Edits to a minibinder against a DKNYY family protein

The target was a DKNYY family protein from Alteromonadales, possibly a single domain of a longer chain.

Target sequence: MGSGETELDADHETFEILEHDRYAKDKSRVFYKGRVIEGADAKTFKSIWEFYGVDKYHAFYADTLIPNSYGGSFEVLNGNFSRDGKDYFFNERPLNVCDYKSFKIHDFNDAQGNWLSYDDKCAYYMKCRIPIVDRDSFTVLFGGYTKDKENVYLGNMVVEGADPASFEMIGNTFAGKDKHSCFNGFDRVECL

The starting minibinder, 64 residues long: MRKKEKVLKELEEDPTPEGVLETFEKYDLEGPKKGFKNLSEKYPFSKKTSLFIAEELVENYVKD

Folding the sequences together gives this model.
């Protein structure tokens, strides 16, 4: 238990629980699950999703101010992605996208692929850039695997030694193969 | 700190398969624990692969 966090020190006459029951505020302060959010403007603060709030200056993910966000134009896209007209964000982290206008979240038609995003110049996995070498040949596979003409990637890291030209998924899991080897995650393994 | 953040931080501190399972047990994350155990029984995972898979499971199953 955190000291000083067991009870709200709030103005009971102006206290209100905000929509989605995650945020509360009084006339001067904003709270998330009993903790004061530093830097939030209580007068303009609004809850906009279960984990997101905005004031007229910034956006917030849970109890955390989203760095470099602009609250006036902030928009939640899904449970992990948001934008403000200048950048896209994953949870509380700016993506610093290479091209705002062309940015897309990849649609896998299932939940496990929703962490992949890209624009016309760069690609991203969760809150990190994928160190792609060639955007034009960039191809999305499955299970967090992607590739370009130079490398195979898993998440935001290169799968060392994998041959992108021949790399294919084995089923719909974290396994793949190329013309030389099989892979389980990052790990080169014998093919069955 | 939020539950998801605590879990992710502890996974990074000990990303061995045993460490991942201990962390999932500590936070009572039965879905991720069962999923990770099933995947890890076929092949020994490196720390790098263990961490990647564990973080994927957390993002899919743990909501703040």

The site spanned strands and loops of the target. It included an aromatic and aliphatic surface (W115, Y125, M126, L154, F174, F186), a polar edge (N184, D187) and a region mixing charges with tyrosines (R22, Y32, K33, Y61, D63, E92). The binder faced it mainly with its fourth helix, the preceding loop and its two ends. Every structure and binding effect described here was computed, not measured. Each mutant was made from the running best, initially the starting design, and compared with it.

1. Applied together, L39F and N60L were predicted to be about neutral for binding. In the binder's third helix, F39 kept the leucine's contact with target F174 and also reached T173. In the fourth, L60 lay against target W115, as the asparagine had, and added M126. Binder F45 and F52 gained packing too, but binder E59 came close to the like charge of target E92, which may have offset the gains. Neither edit was kept.

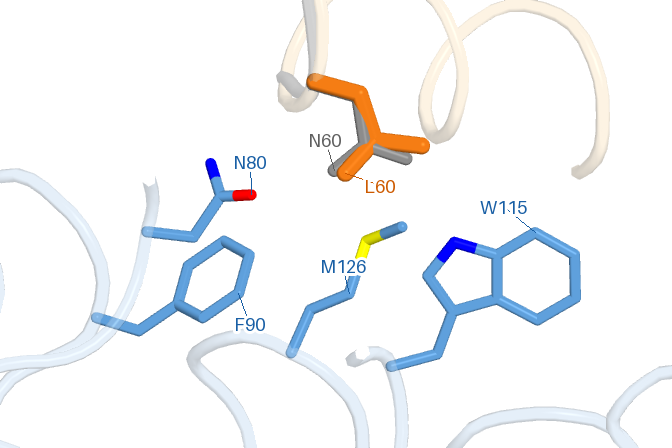
N60L near target W115 and M126, with the old binder laid onto the new pose, the old side chain gray, the new one orange and target residues blue. The close-ups each come from a single predicted structure, whose polar contacts are dashed; the text follows the consensus of the predictions, so the two can differ.

2. The T49V mutant was predicted to bind far less strongly and was dropped. T49, in the fourth helix, had made hydrogen bonds to target D187 and the backbone of F186; with valine, no reliable complex could be modelled. Valine has nearly the shape of threonine but a methyl in place of the hydroxyl, which suggests that those bonds anchored the helix.

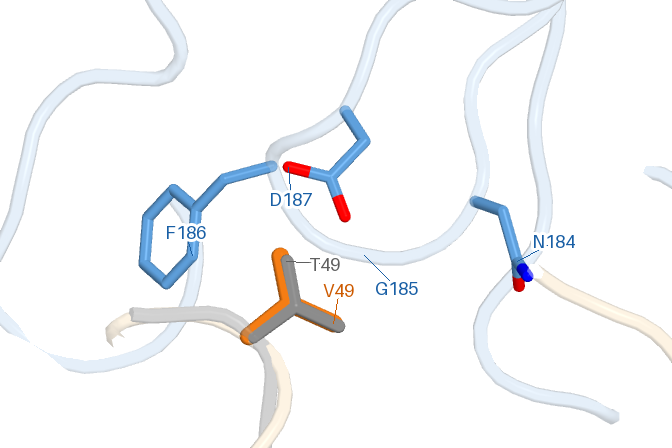
T49V on the earlier pose, beside target G185, F186 and D187.

3. In comparison to the running best, the binder carrying F45E showed a large loss of predicted affinity and was set aside. The loop phenylalanine had only grazed target N184 and D187, yet the mutant's placement was uncertain. A carboxylate beside D187 may have been repelled, or the loop may have needed a nonpolar residue to hold its shape.

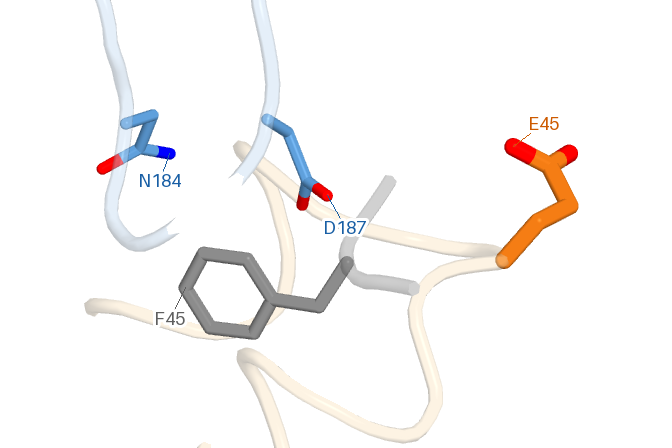
F45E on the earlier pose, near target N184 and D187.

4. E55P was expected, relative to the running best, to be highly detrimental to binding, and was not kept. E55 had only brushed target M126, but the proline mutant yielded no dependable binding mode. Proline lacks the amide hydrogen that a helix needs, so it probably distorted the fourth helix, which carried much of the interface.

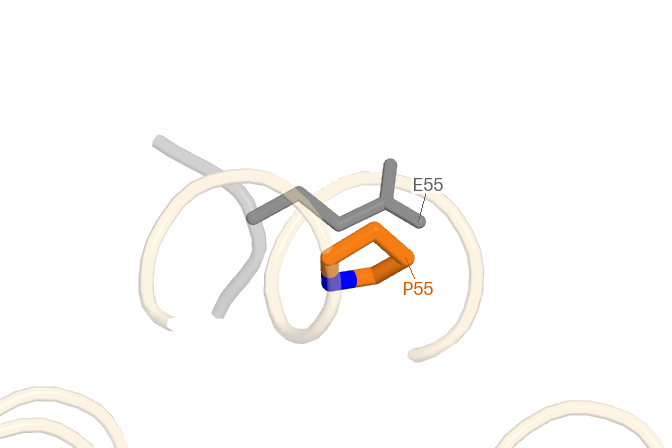
E55P, with no target residue close enough to be drawn.

5. Under Y43F, the predicted affinity moved downward, and the tyrosine stayed. Both rings rested on target N184 from the loop before the fourth helix, so the contacts did not explain the loss. The edit removed only a hydroxyl, suggesting that this group had some value.

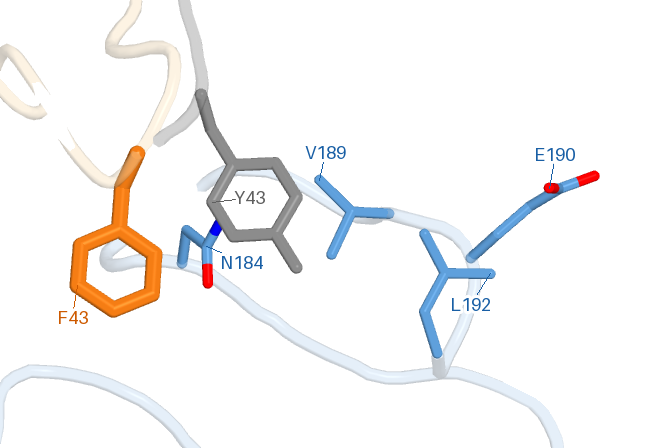
Y43F among target N184, V189, E190 and L192.

6. Applied to this binder, F52I was predicted to be very harmful to binding, and was rejected. From the fourth helix, F52 had nestled among target Y125, L154, G155, F174 and F186. With isoleucine, no credible docked arrangement emerged. A shorter, branched side chain presumably could not fill the space taken by the flat ring, although it was similarly nonpolar.

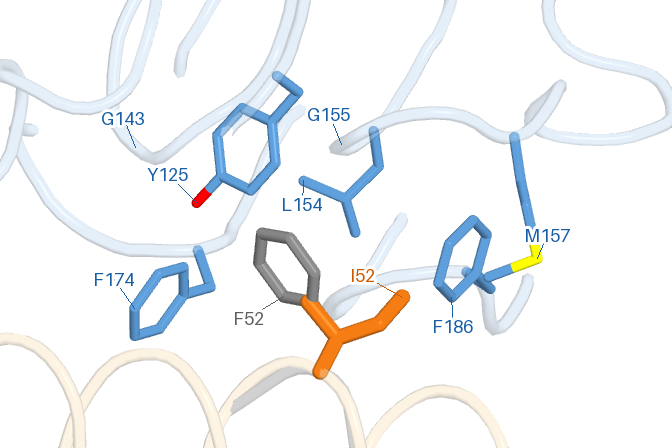
F52I on the earlier pose, among target Y125, L154, G155, F174 and F186.

7. The mutant with E56L and D64E was predicted to bind more strongly, and it became the running best. In the fourth helix, L56 gave up the glutamate's hydrogen bond to target Y125, kept contact with F174 and gained W115, a nonpolar setting suited to leucine. At the C-terminus, D64 had scarcely reached the target. The longer E64 formed salt bridges with target R22 and K33, hydrogen-bonded to Y32 and lay against Y32, Y61 and A62. Binder R2 also added packing on target D63. Either edit, or both, could have supplied the gain.

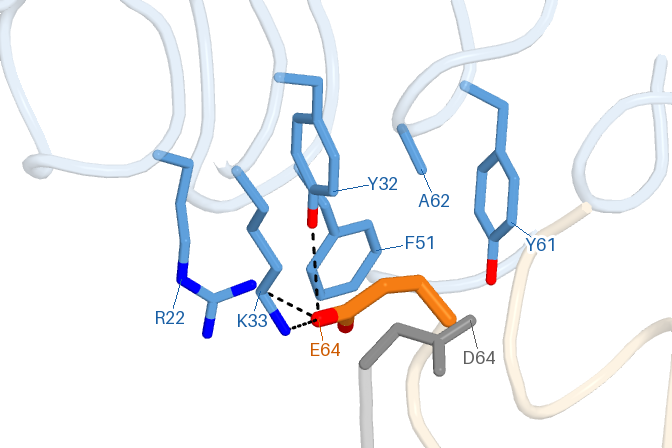
D64E near target R22, Y32, K33, Y61 and A62.

8. Compared with the new running best, the binder carrying F52N showed a steep fall in computed affinity and was discarded. No trustworthy complex replaced the one in which the ring had met target Y125, L154, G155, F174 and F186. Asparagine is small and polar, a poor match for that surface. Taken with F52I, this pointed to a need for a large nonpolar side chain, probably an aromatic one.

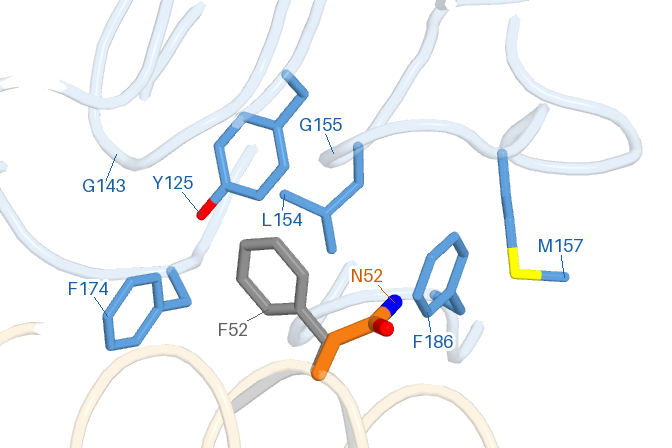
F52N on the earlier pose, among target Y125, L154, G155, F174 and F186.

9. F45M was expected to be beneficial for binding, and was carried forward. In the running best, F45 had leaned on target N184, whereas methionine made only glancing contact with N184 and D187. Binder E64 gained a hydrogen bond to target Y61, while binder R2 lost one to target T64. These contacts offered no clear explanation. Methionine, flexible and without the charge introduced by F45E, may simply have suited the loop.

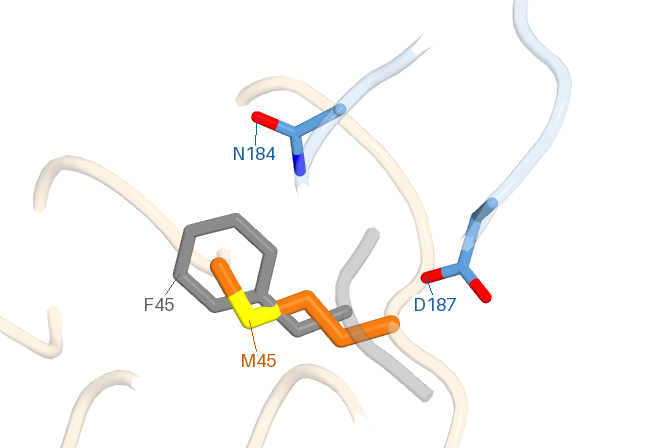
F45M beside target N184 and D187.

10. Under K42F, the modelled affinity declined, so the lysine was retained. K42, in the same loop, had just reached target L192. The phenylalanine found no lasting partner, and binder E64 lost its hydrogen bond to target Y61. The edit apparently added nonpolar surface without burying it against the target.

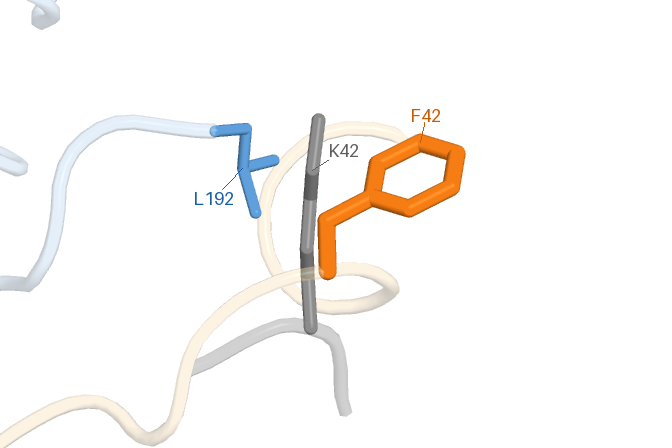
K42F near target L192.

11. Applied together, Y43K and E59L were predicted to be strongly detrimental to binding, and neither was kept. In the running best, Y43 had covered target N184, V189 and L192 and hydrogen-bonded to the backbone of E190; lysine retained only N184. In the fourth helix, L59 still touched target W115 and M126 but lost the glutamate's packing on F90 and hydrogen bond to N91. Binder R2 also lost a salt bridge to target E92, and binder E64 a backbone hydrogen bond to target R22. Both edits removed contacts, so the loss could not be assigned to one.

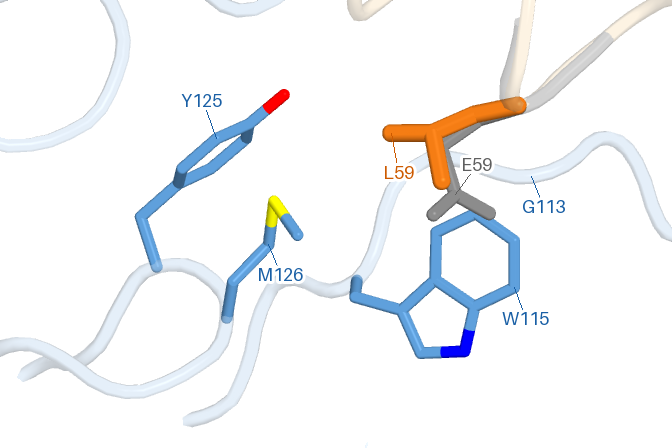
E59L near target W115, Y125 and M126, with the old binder laid onto the new pose.

12. The K4V mutant was predicted to bind less strongly and was not adopted. K4, in the first helix, had only skimmed target Y61 and N91, and valine made no persistent contact. Binder E59 lost its contacts with target F90 and N91, and binder E64 its backbone hydrogen bond to target R22. The effect may have been indirect, since valine is less suited to a helix than lysine.

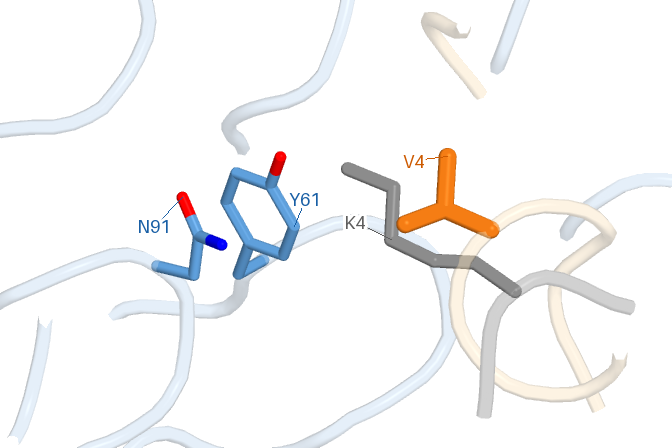
K4V near target Y61 and N91.

13. In comparison to the running best, the binder carrying R2K showed a loss of predicted affinity, and the arginine remained. Near the N-terminus, R2 had lain against target Y61 and D63 and formed salt bridges with both D63 and E92. Lysine kept D63 and touched A62, but lost Y61 and E92. Binder E64 meanwhile traded a hydrogen bond to target Y61 for a backbone one to target Y32. Arginine's broad guanidinium group seemed better able to span two carboxylates.

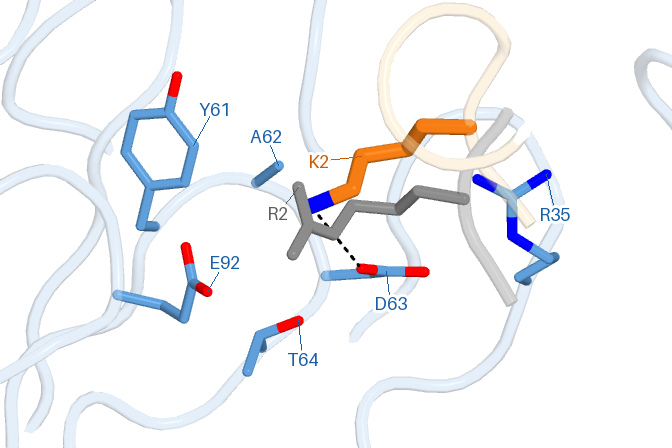
R2K among target Y61, A62, D63 and E92.

14. M45R with E64W was expected to be very unfavorable for binding, and the pair was dropped. R45 gained a hydrogen bond to target N184, which methionine had hardly touched. E64 had packed against target F51 and Y61 and hydrogen-bonded to Y61 and, through backbone, R22; tryptophan made only a backbone hydrogen bond to target R35. Binder R2 lost its packing and its bridge to target E92. Binder K4 took over that bridge, and binder E59 gained a backbone bond to target N91 but approached E92's like charge. The bulky indole may have displaced both ends of the binder, though a charge at position 45 could also have contributed.

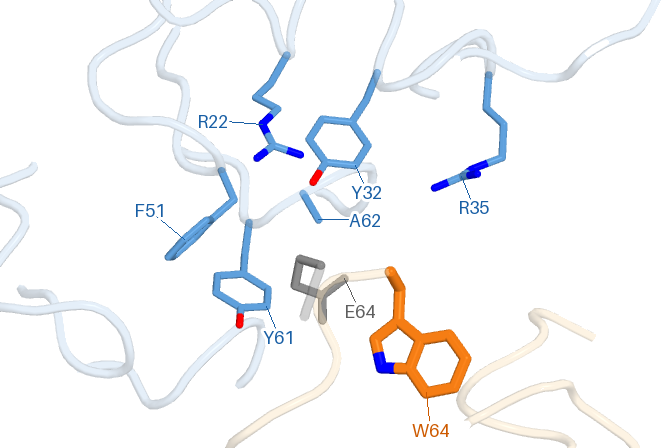
E64W near target R22, R35, F51 and Y61.

15. Under T49N and F52I, the computed affinity fell sharply, and both edits were rejected. No convincing complex formed to preserve T49's hydrogen bonds to target F186 and D187 or F52's packing around target L154. F52I alone had been very damaging in an earlier design, so this mutant said little about asparagine at position 49.

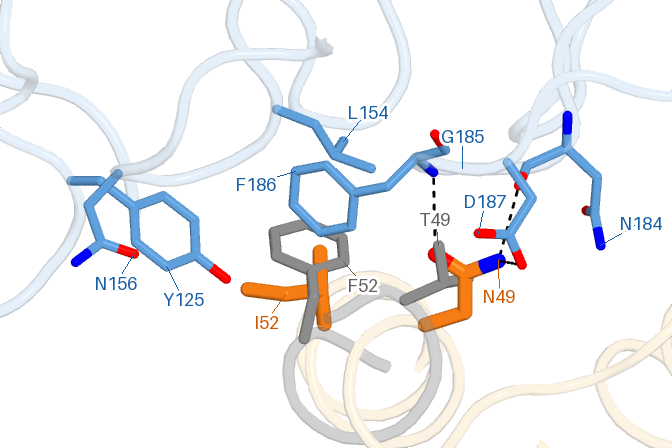
T49N and F52I near target Y125, L154, F186 and D187.

16. Applied to this binder, I53F was predicted to be beneficial for binding, and was kept. Both side chains met target F174 from the fourth helix. Binder F52 and L56 lost contact with that ring, and binder E64 lost its hydrogen bond to target Y61. The contacts alone did not account for the gain, but the larger F53 may have covered F174 more effectively, ring against ring.

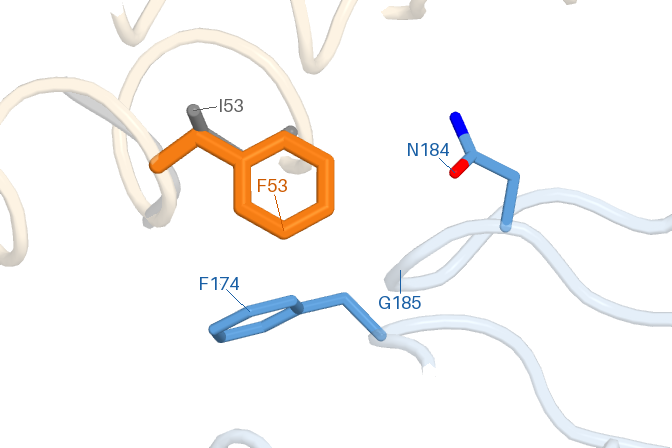
I53F beside target F174, N184 and G185.

The best design overall was mutant 16, which carried F45M, I53F, E56L and D64E. It was predicted to bind far better than the starting design, with a confidently modelled interface.

Final sequence: MRKKEKVLKELEEDPTPEGVLETFEKYDLEGPKKGFKNLSEKYPMSKKTSLFFAELLVENYVKE

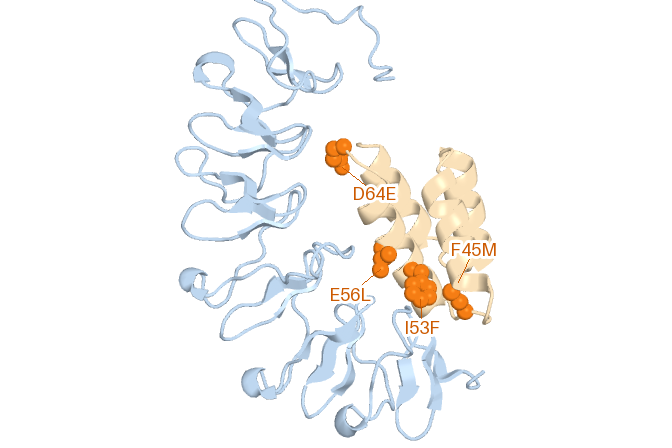
The final complex, with the target pale blue, the binder pale orange and the side chains that differ from the start as orange spheres.

For this target, the predictions favored an unbroken fourth helix with two anchors: the ring of F52 against target Y125, L154, G155 and F186, and the hydroxyl of T49 bonded to target D187 and the F186 backbone. They also preferred phenylalanine at binder position 53, against target F174. In the preceding loop they favored tyrosine at 43, over target N184, V189 and L192, and uncharged methionine at 45. Arginine at 2 suited the target's D63 and E92. Leucine at 56, on target W115, and glutamate at 64 were favored as a pair, although the salt bridges first seen for E64 did not persist. Binder S46, K48 and E59 also held contacts but were never edited alone.

The predictions argued against smaller side chains at 52, removing the hydroxyl at 43 or 49, an acid at 45, lysine at 2 and proline within the binding helix. They also disfavored replacing the peripheral lysines at 4 and 42 with nonpolar residues that had nothing on the target to rest against.